Designing a minibinder against a conserved domain protein

The target is a conserved domain protein from the Terrabacteria group, possibly a single domain of it.

Target sequence: MMWVIRAGQNSGFYDKYLRTSRVYIPWDGYKFDLSSIKERADFRAVVEKEKKMDNRTSVSNWAGQLFTFTQEIQTGDYVLIPSKGSRNYCLAKITGAYSFDEKEPDKLYHSRPIEILLKDIPRDIFSQSVIYSLGAFRTIFRAKHEDEIMNTIKKWKEAHR

Starting binder: GDFYDYEYNDKASIRRFLRLLRQMEEEDAFDVLVFYVNGDDEPMSPADRANLRSLFRAYRATGDDTGLLEVFLP

Backbone model:
Amino acid sequence: MMWVIRAGQNSGFYDKYLRTSRVYIPWDGYKFDLSSIKERADFRAVVEKEKKMDNRTSVSNWAGQLFTFTQEIQTGDYVLIPSKGSRNYCLAKITGAYSFDEKEPDKLYHSRPIEILLKDIPRDIFSQSVIYSLGAFRTIFRAKHEDEIMNTIKKWKEAHR
Amino acid sequence: GDFYDYEYNDKASIRRFLRLLRQMEEEDAFDVLVFYVNGDDEPMSPADRANLRSLFRAYRATGDDTGLLEVFLP
Repeated sequence: MMWVIRAGQNSGFYDKYLRTSRVYIPWDGYKFDLSSIKERADFRAVVEKEKKMDNRTSVSNWAGQLFTFTQEIQTGDYVLIPSKGSRNYCLAKITGAYSFDEKEPDKLYHSRPIEILLKDIPRDIFSQSVIYSLGAFRTIFRAKHEDEIMNTIKKWKEAHR
Repeated sequence: GDFYDYEYNDKASIRRFLRLLRQMEEEDAFDVLVFYVNGDDEPMSPADRANLRSLFRAYRATGDDTGLLEVFLP
């Protein structure tokens, strides 16, 4: 399985993710451990309490992303981390479980360890359909076209080594 | 083309995206909106889709993007 995890607004946390070899939920709030919440439906109550949202689509969107990060992503899954400023991606692999650290700087309480596999992958090597599919306005979401993406990265890596 | 450049979540970028959608035929624009909210994931529930359409129609009529921005911005 392959996921996209954005490093906050304008990729502001991108350097931290690479430096610490971790991906995070880059949102304010949720200063409590989410690991005991197992069901997507239970994350809706978490979002509603934390953000006082009335908009059901917003609640579903945020709840789904919390569920994906904490419960759906598995060790061994791939992650693409975009860098807006450089217009490129970092390819990584999830190496461990979700954890919560209330003392983490920058309110980045929620994280998972990663292994960095390849940096500075140019956005423009991908097909238009891949780029369009990676363009969803979510922080944490499934990347479709995993096989095409991996083949494209392999070809690029071979051509530039 | 124009949608190719809207891969990042910030208020200015989302507002530019929404202004482009406002210039399109409503049903075509809404299909694009759904894709950018949901991605290539499992289909949005009928109730969430109906709510999003309501927010989009309100935006098209009045220019008030408050509900749509809430969907996209943490």

Every structure and binding outcome here comes from prediction, and none has been measured.

The first candidate is D41W/N51D. Binder D41, in a loop, forms a salt bridge with target R138, while N51 in helix 3 hydrogen-bonds to target N55 and T57 and rests against R56. Under D41W/N51D, the predicted affinity moves downward. W41 lies against target R142 and K144, and D51 bonds to R56 and T57 but not N55. Losing the salt bridge or the N55 bond could be responsible, and the starting design stays.

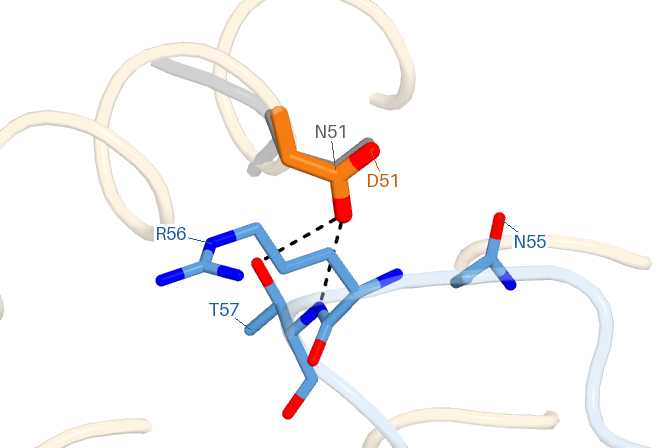
N51D beside target N55, R56 and T57, with the old side chain in gray, the new one in orange and target residues in blue. In every panel, a dashed line is a polar contact in that particular model; the discussion ignores those that don't recur across predictions.

Next is Y8F/P74A. The binder's loop residue Y8 lies along target P82, S83 and K84, hydrogen-bonding to the backbone of the latter two, and its terminal P74 sits on target W27 and W62. Introducing Y8F/P74A is predicted to lower binding. F8 only grazes target R6 and F137, and A74 keeps W62 but loses W27. The tyrosine hydroxyl probably held that ring in place, though either replacement may contribute. Neither is kept.

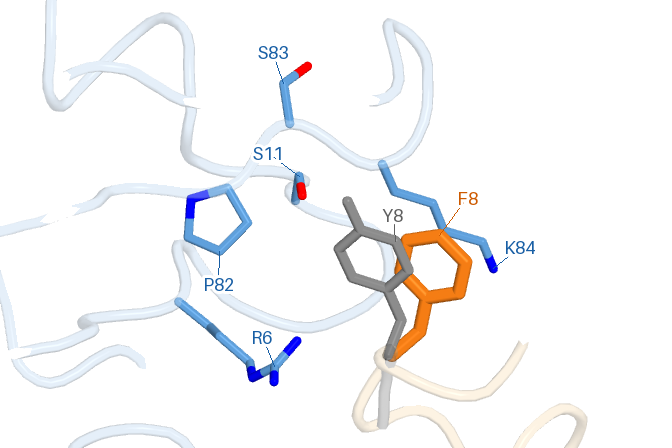
Y8F with target R6, P82, S83 and K84.

D48E lengthens a helix 3 side chain that forms a salt bridge with target R56, at a position that also hydrogen-bonds to T57 and S60. The binder with D48E should bind much less avidly than the best design so far. The glutamate keeps the hydrogen bonds but pairs with target R44 instead of R56. Since the charge is unchanged, the site seems to need the shorter reach of aspartate, which stays.

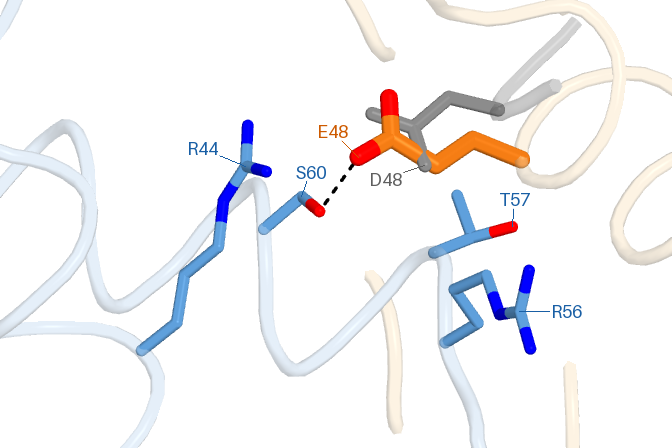
D48E among target R44, R56, T57 and S60.

L52Y, also in helix 3, replaces a leucine that leans on target T57. Under L52Y, the modelled affinity drops sharply. The binder can no longer be placed reliably, so there are no new contacts to read. A large ring may simply not fit here, and the leucine is retained.

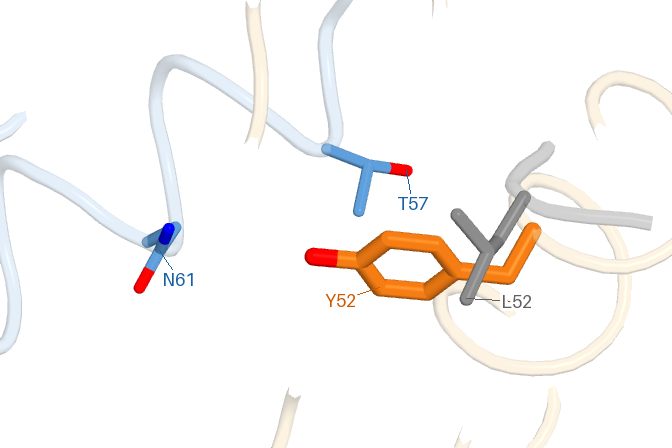
L52Y near target T57 and N61.

The next candidate is E7I/E70D/V71A/F72W. Binder E7 forms a salt bridge with target R123 and hydrogen-bonds to R6 and Y89. In helix 4, E70 touches target M53 and bonds to S58 and W62, V71 covers T57 and S58, and F72 meets F137. Introducing this set is expected to lower binding greatly. No dependable complex emerges, the loss cannot be assigned to any one replacement, and the set is dropped.

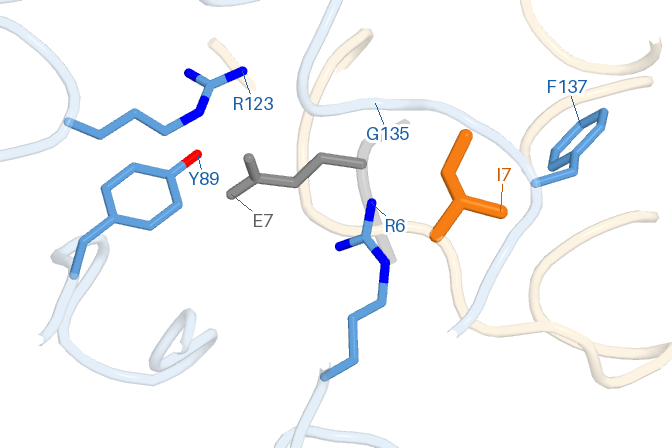
E7I with target R6, Y89, R123, G135 and F137.

In N9M/Y36F/E70M/P74M, the binder's loop residue N9 bonds to the backbone of target F137, and Y36 in helix 2 lies across Y132, G135 and F137. E70 and P74 both contact target W62. The binder with these replacements should bind far less avidly than the best design so far. Its placement is again uncertain, and it is discarded. This set shares the loss of E70 with the previous one, which is suggestive but isolates nothing.

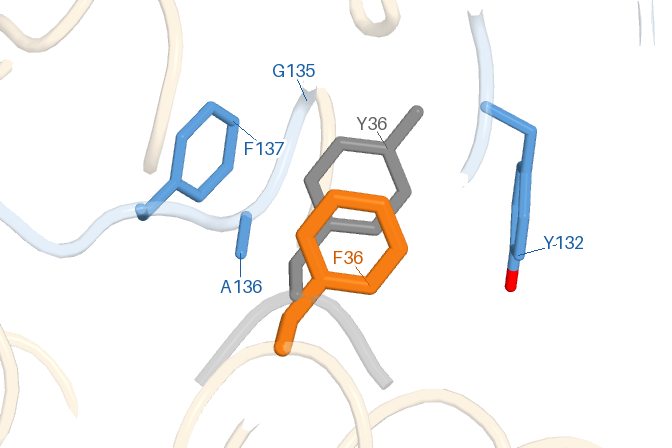
Y36F with target Y132, G135, A136 and F137.

D40W alters a binder loop residue that touches target K144 and hydrogen-bonds to it through its own backbone. Under D40W, the computed affinity hardly moves. The tryptophan rests on target S133 and K144, so the position appears to have room for bulk without profiting from it. D40 stays.

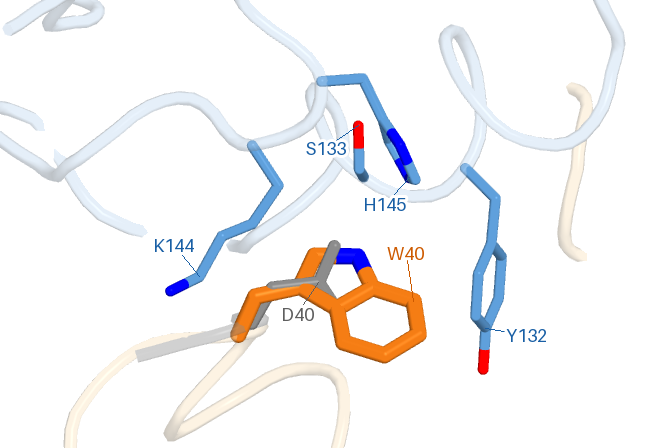
D40W with target Y132, S133, K144 and H145.

E70L changes only the helix 4 glutamate that lies against target M53 and hydrogen-bonds to S58. Introducing E70L is predicted to lower binding severely. No trustworthy binding mode is found, and the replacement is rejected. Leucine cannot make the side-chain hydrogen bond, and since the sets containing aspartate or methionine here also fared badly, both the length and the polar tip of glutamate may matter.

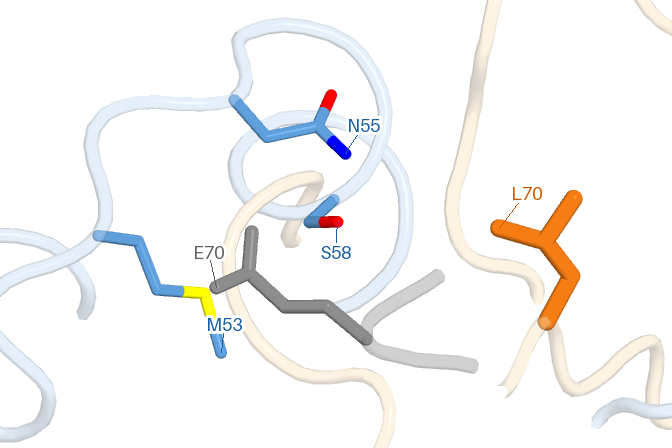
E70L overlaid on the earlier design's pose, with target M53, N55 and S58.

Then comes I14M/Y36H/V71M/L73Y. Binder I14 in helix 1 and Y36 both touch target F137, V71 makes backbone hydrogen bonds with target S58 and N61, and L73 brushes Q9 and W62. The binder with this set should bind less avidly than the best design so far. M14 still meets F137, and Y73 remains marginal. H36 bonds to the target G135 backbone but leaves Y132, and M71 exchanges its S58 bond for one to W62. These mixed changes point to no clear cause, and none is kept.

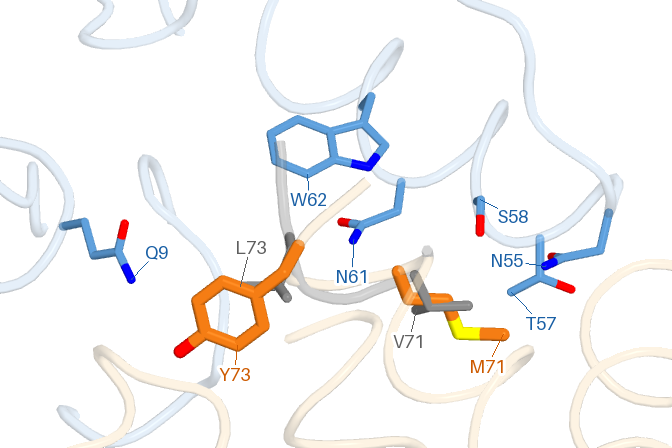
V71M and L73Y with target Q9, N55, T57, S58, N61 and W62.

F17L replaces a helix 1 ring that sits against target F137. Under F17L, the predicted affinity moves upward. Leucine touches the same residue, so the contacts do not explain the gain, although a smaller hydrophobic side chain might settle more easily beside the target's ring. This becomes the best design so far.

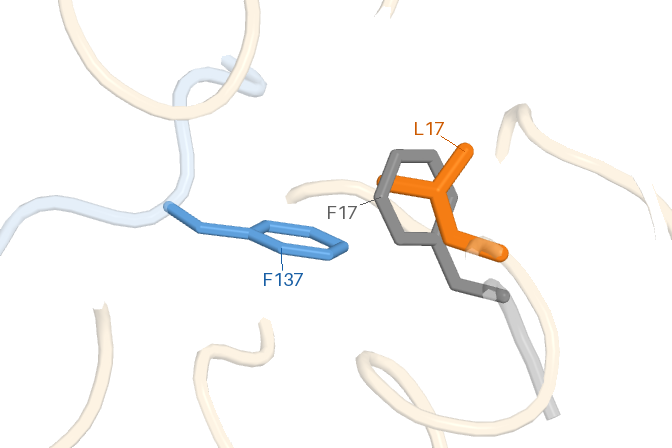
F17L against target F137.

On that background comes Y8E/Y36K. Binder Y8 now touches only target K84, while Y36 lies on G135 and F137 and pairs backbone to backbone with F137. Introducing Y8E/Y36K is expected to raise binding. E8 hydrogen-bonds to target G85 and S86. K36 preserves the F137 pairing and packing and adds a bond to the G135 backbone. Both polar side chains plausibly suit the exposed backbone of these target loops, though their shares cannot be separated. Both are carried forward.

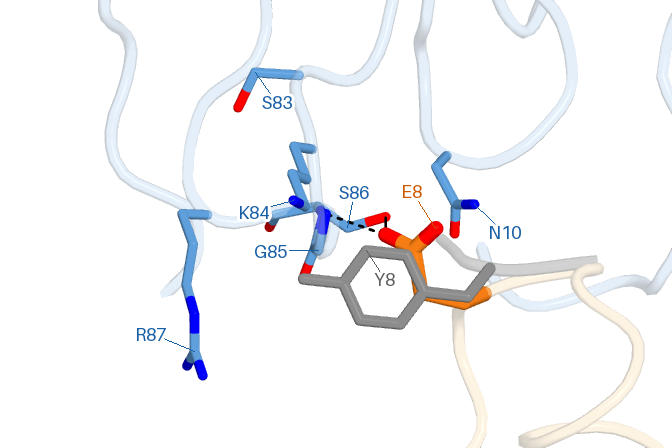
Y8E with target N10, K84, G85 and S86.

The following candidate is N9L/D10N/I14V/V71I. Binder N9 touches target R6 and F137 and bonds to the R138 backbone, and D10 only skims target Q9 and N10. I14 meets target F137, and V71 covers T57 and S58. The binder with this set should bind more avidly than the best design so far. L9 lies against target R6, F137 and R138, binder N10 hydrogen-bonds to target N10, V14 keeps F137, and I71 extends its packing to N61. Binder D41 also gains a salt bridge with target R40. A closer fit is a reasonable explanation, but the credit belongs to the whole set, which is adopted.

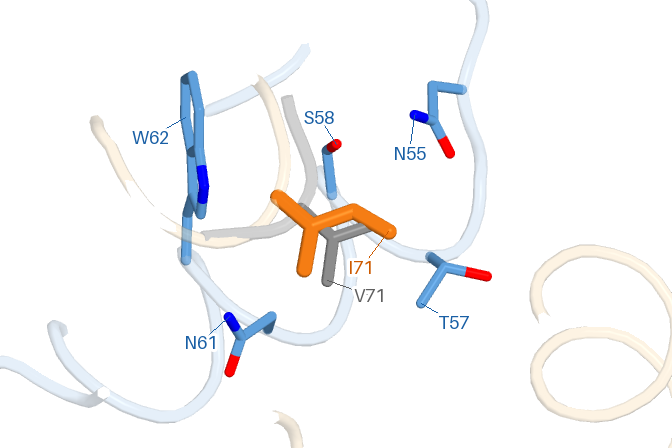
V71I with target N55, T57, S58, N61 and W62.

In Y6N/E7D/F35L/D41L, binder Y6 has no steady partner and E7 bonds through its backbone to target R6. F35 in helix 2 covers target Y132, S133 and A136, and D41 pairs with R40 and R138. Under this set, the modelled affinity moves downward. D7 gains a salt bridge with target R123, but N6, L35 and L41 make only glancing contact. Losing the aromatic packing and the charge pairs at position 41 probably outweighs that gain, and the set is left behind.

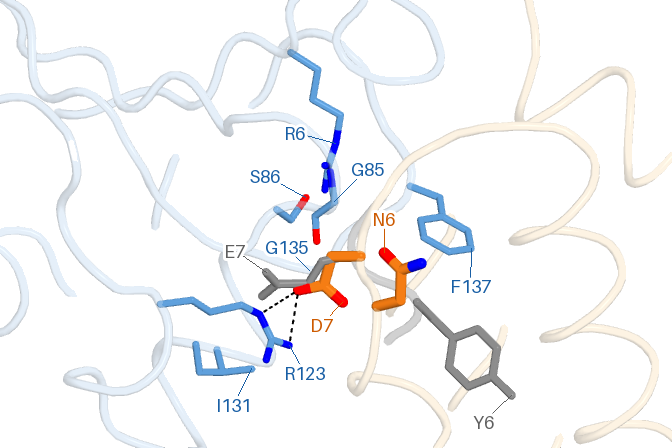
E7D and Y6N with target R6, G85, S86, R123 and F137.

D5S/D41E changes binder D5, a loop residue that grazes target R123, and D41, which sits close to the acidic target E72 as well as to its arginine partners. Introducing D5S/D41E is predicted to leave binding essentially intact. S5 touches target I131. E41 loses the salt bridges and stays near E72, but still rests on R138 and bonds to the R142 backbone. The new contacts may offset the lost ones, and the best design so far is unchanged.

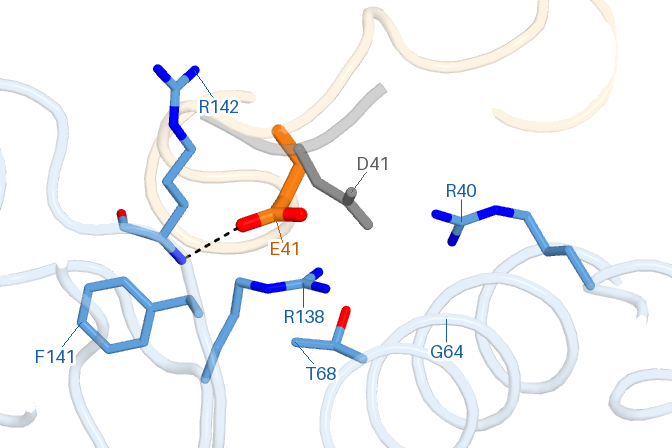
D41E with target R40, R138, F141 and R142.

K36A shortens the binder lysine that bonds to target G135 and lies along F137. The binder with K36A should bind less avidly than the best design so far. Alanine makes little contact, the backbone pairing with F137 disappears, and neighbouring F35 lifts off target Y132, S133 and A136. A substantial side chain seems to help seat this end of helix 2, so K36 stays.

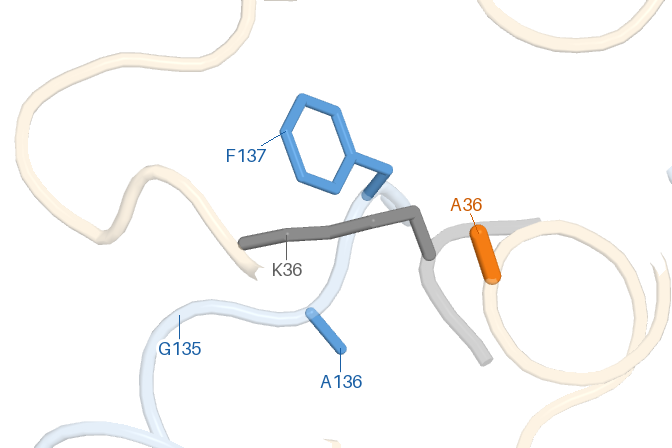
K36A with target G135, A136 and F137.

G39V/L55I alters two binder positions with only faint contacts, the loop residue G39 near target A136 and R138, and L55 in helix 3 near target N55. Under G39V/L55I, the computed affinity falls steeply. V39 presses on target A136 and F141, while I55 remains peripheral. Binder F35 loses target S133 and A136, and D40 loses its bond to S133. Valine may distort a turn that needs glycine, although an effect of I55 on the fold cannot be excluded. Both are dropped.

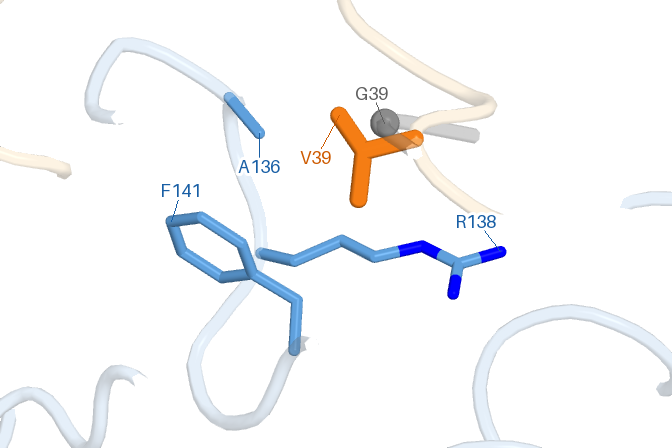
G39V with target A136, R138 and F141.

L17F/F72M changes binder residues in helices 1 and 4 that both touch target F137. Introducing L17F/F72M is expected to leave binding about where it is. Both new side chains still meet F137. Given the earlier preference for leucine at 17, methionine at 72 might compensate, or that preference may depend on the background. L17 and F72 remain.

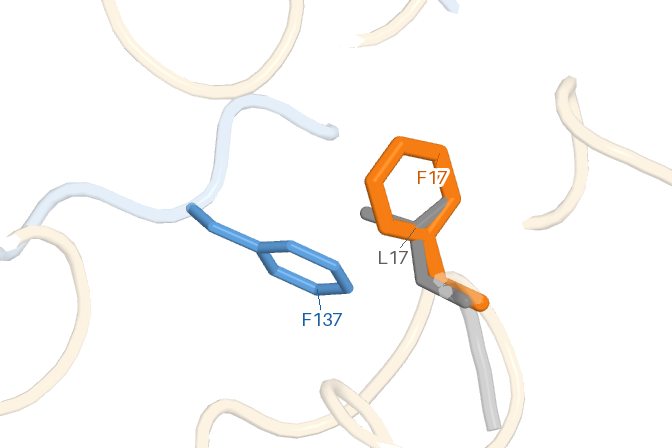
L17F against target F137.

The best design overall carries Y8E/N9L/D10N/I14V/F17L/Y36K/V71I. It is predicted to bind far better than the starting design, and its interface is modelled with confidence.

Final binder: GDFYDYEELNKASVRRLLRLLRQMEEEDAFDVLVFKVNGDDEPMSPADRANLRSLFRAYRATGDDTGLLEIFLP

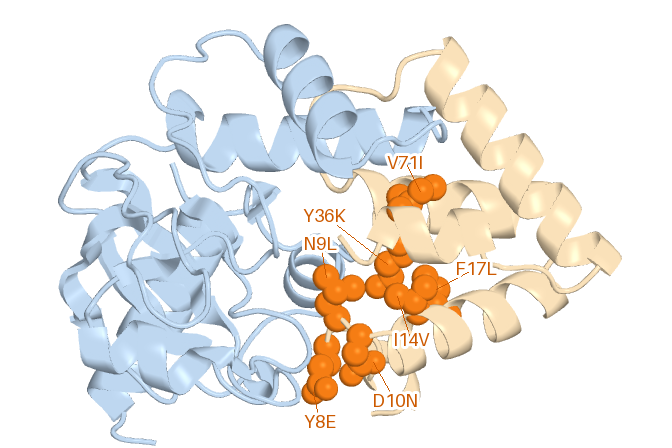
The whole final complex, with the target in pale blue, the binder in pale orange and the side chains that differ from the start as orange spheres.

The predictions favor a binder that surrounds target F137 with hydrophobic side chains, here L9, V14, L17 and F72, which need not all be aromatic. Beside them, they favor a long side chain at binder position 36, with lysine reaching the target G135 backbone, and an aromatic F35 over target Y132, S133 and A136. Polar residues at binder positions 8 and 10 suit the target's G85 and N10, and an acidic residue at 41 suits the area around R138, though these were only changed in combination.

On the target helix running from R56 to W62, the predictions favor aspartate at binder position 48, leucine at 52 and glutamate at 70, with I71 and P74 adding packing. The clearest things to avoid are lengthening D48, putting a large ring at 52, making 70 hydrophobic and trimming 36 to alanine. Glycine is the safer choice at 39, and extra bulk at 40 brings no predicted benefit.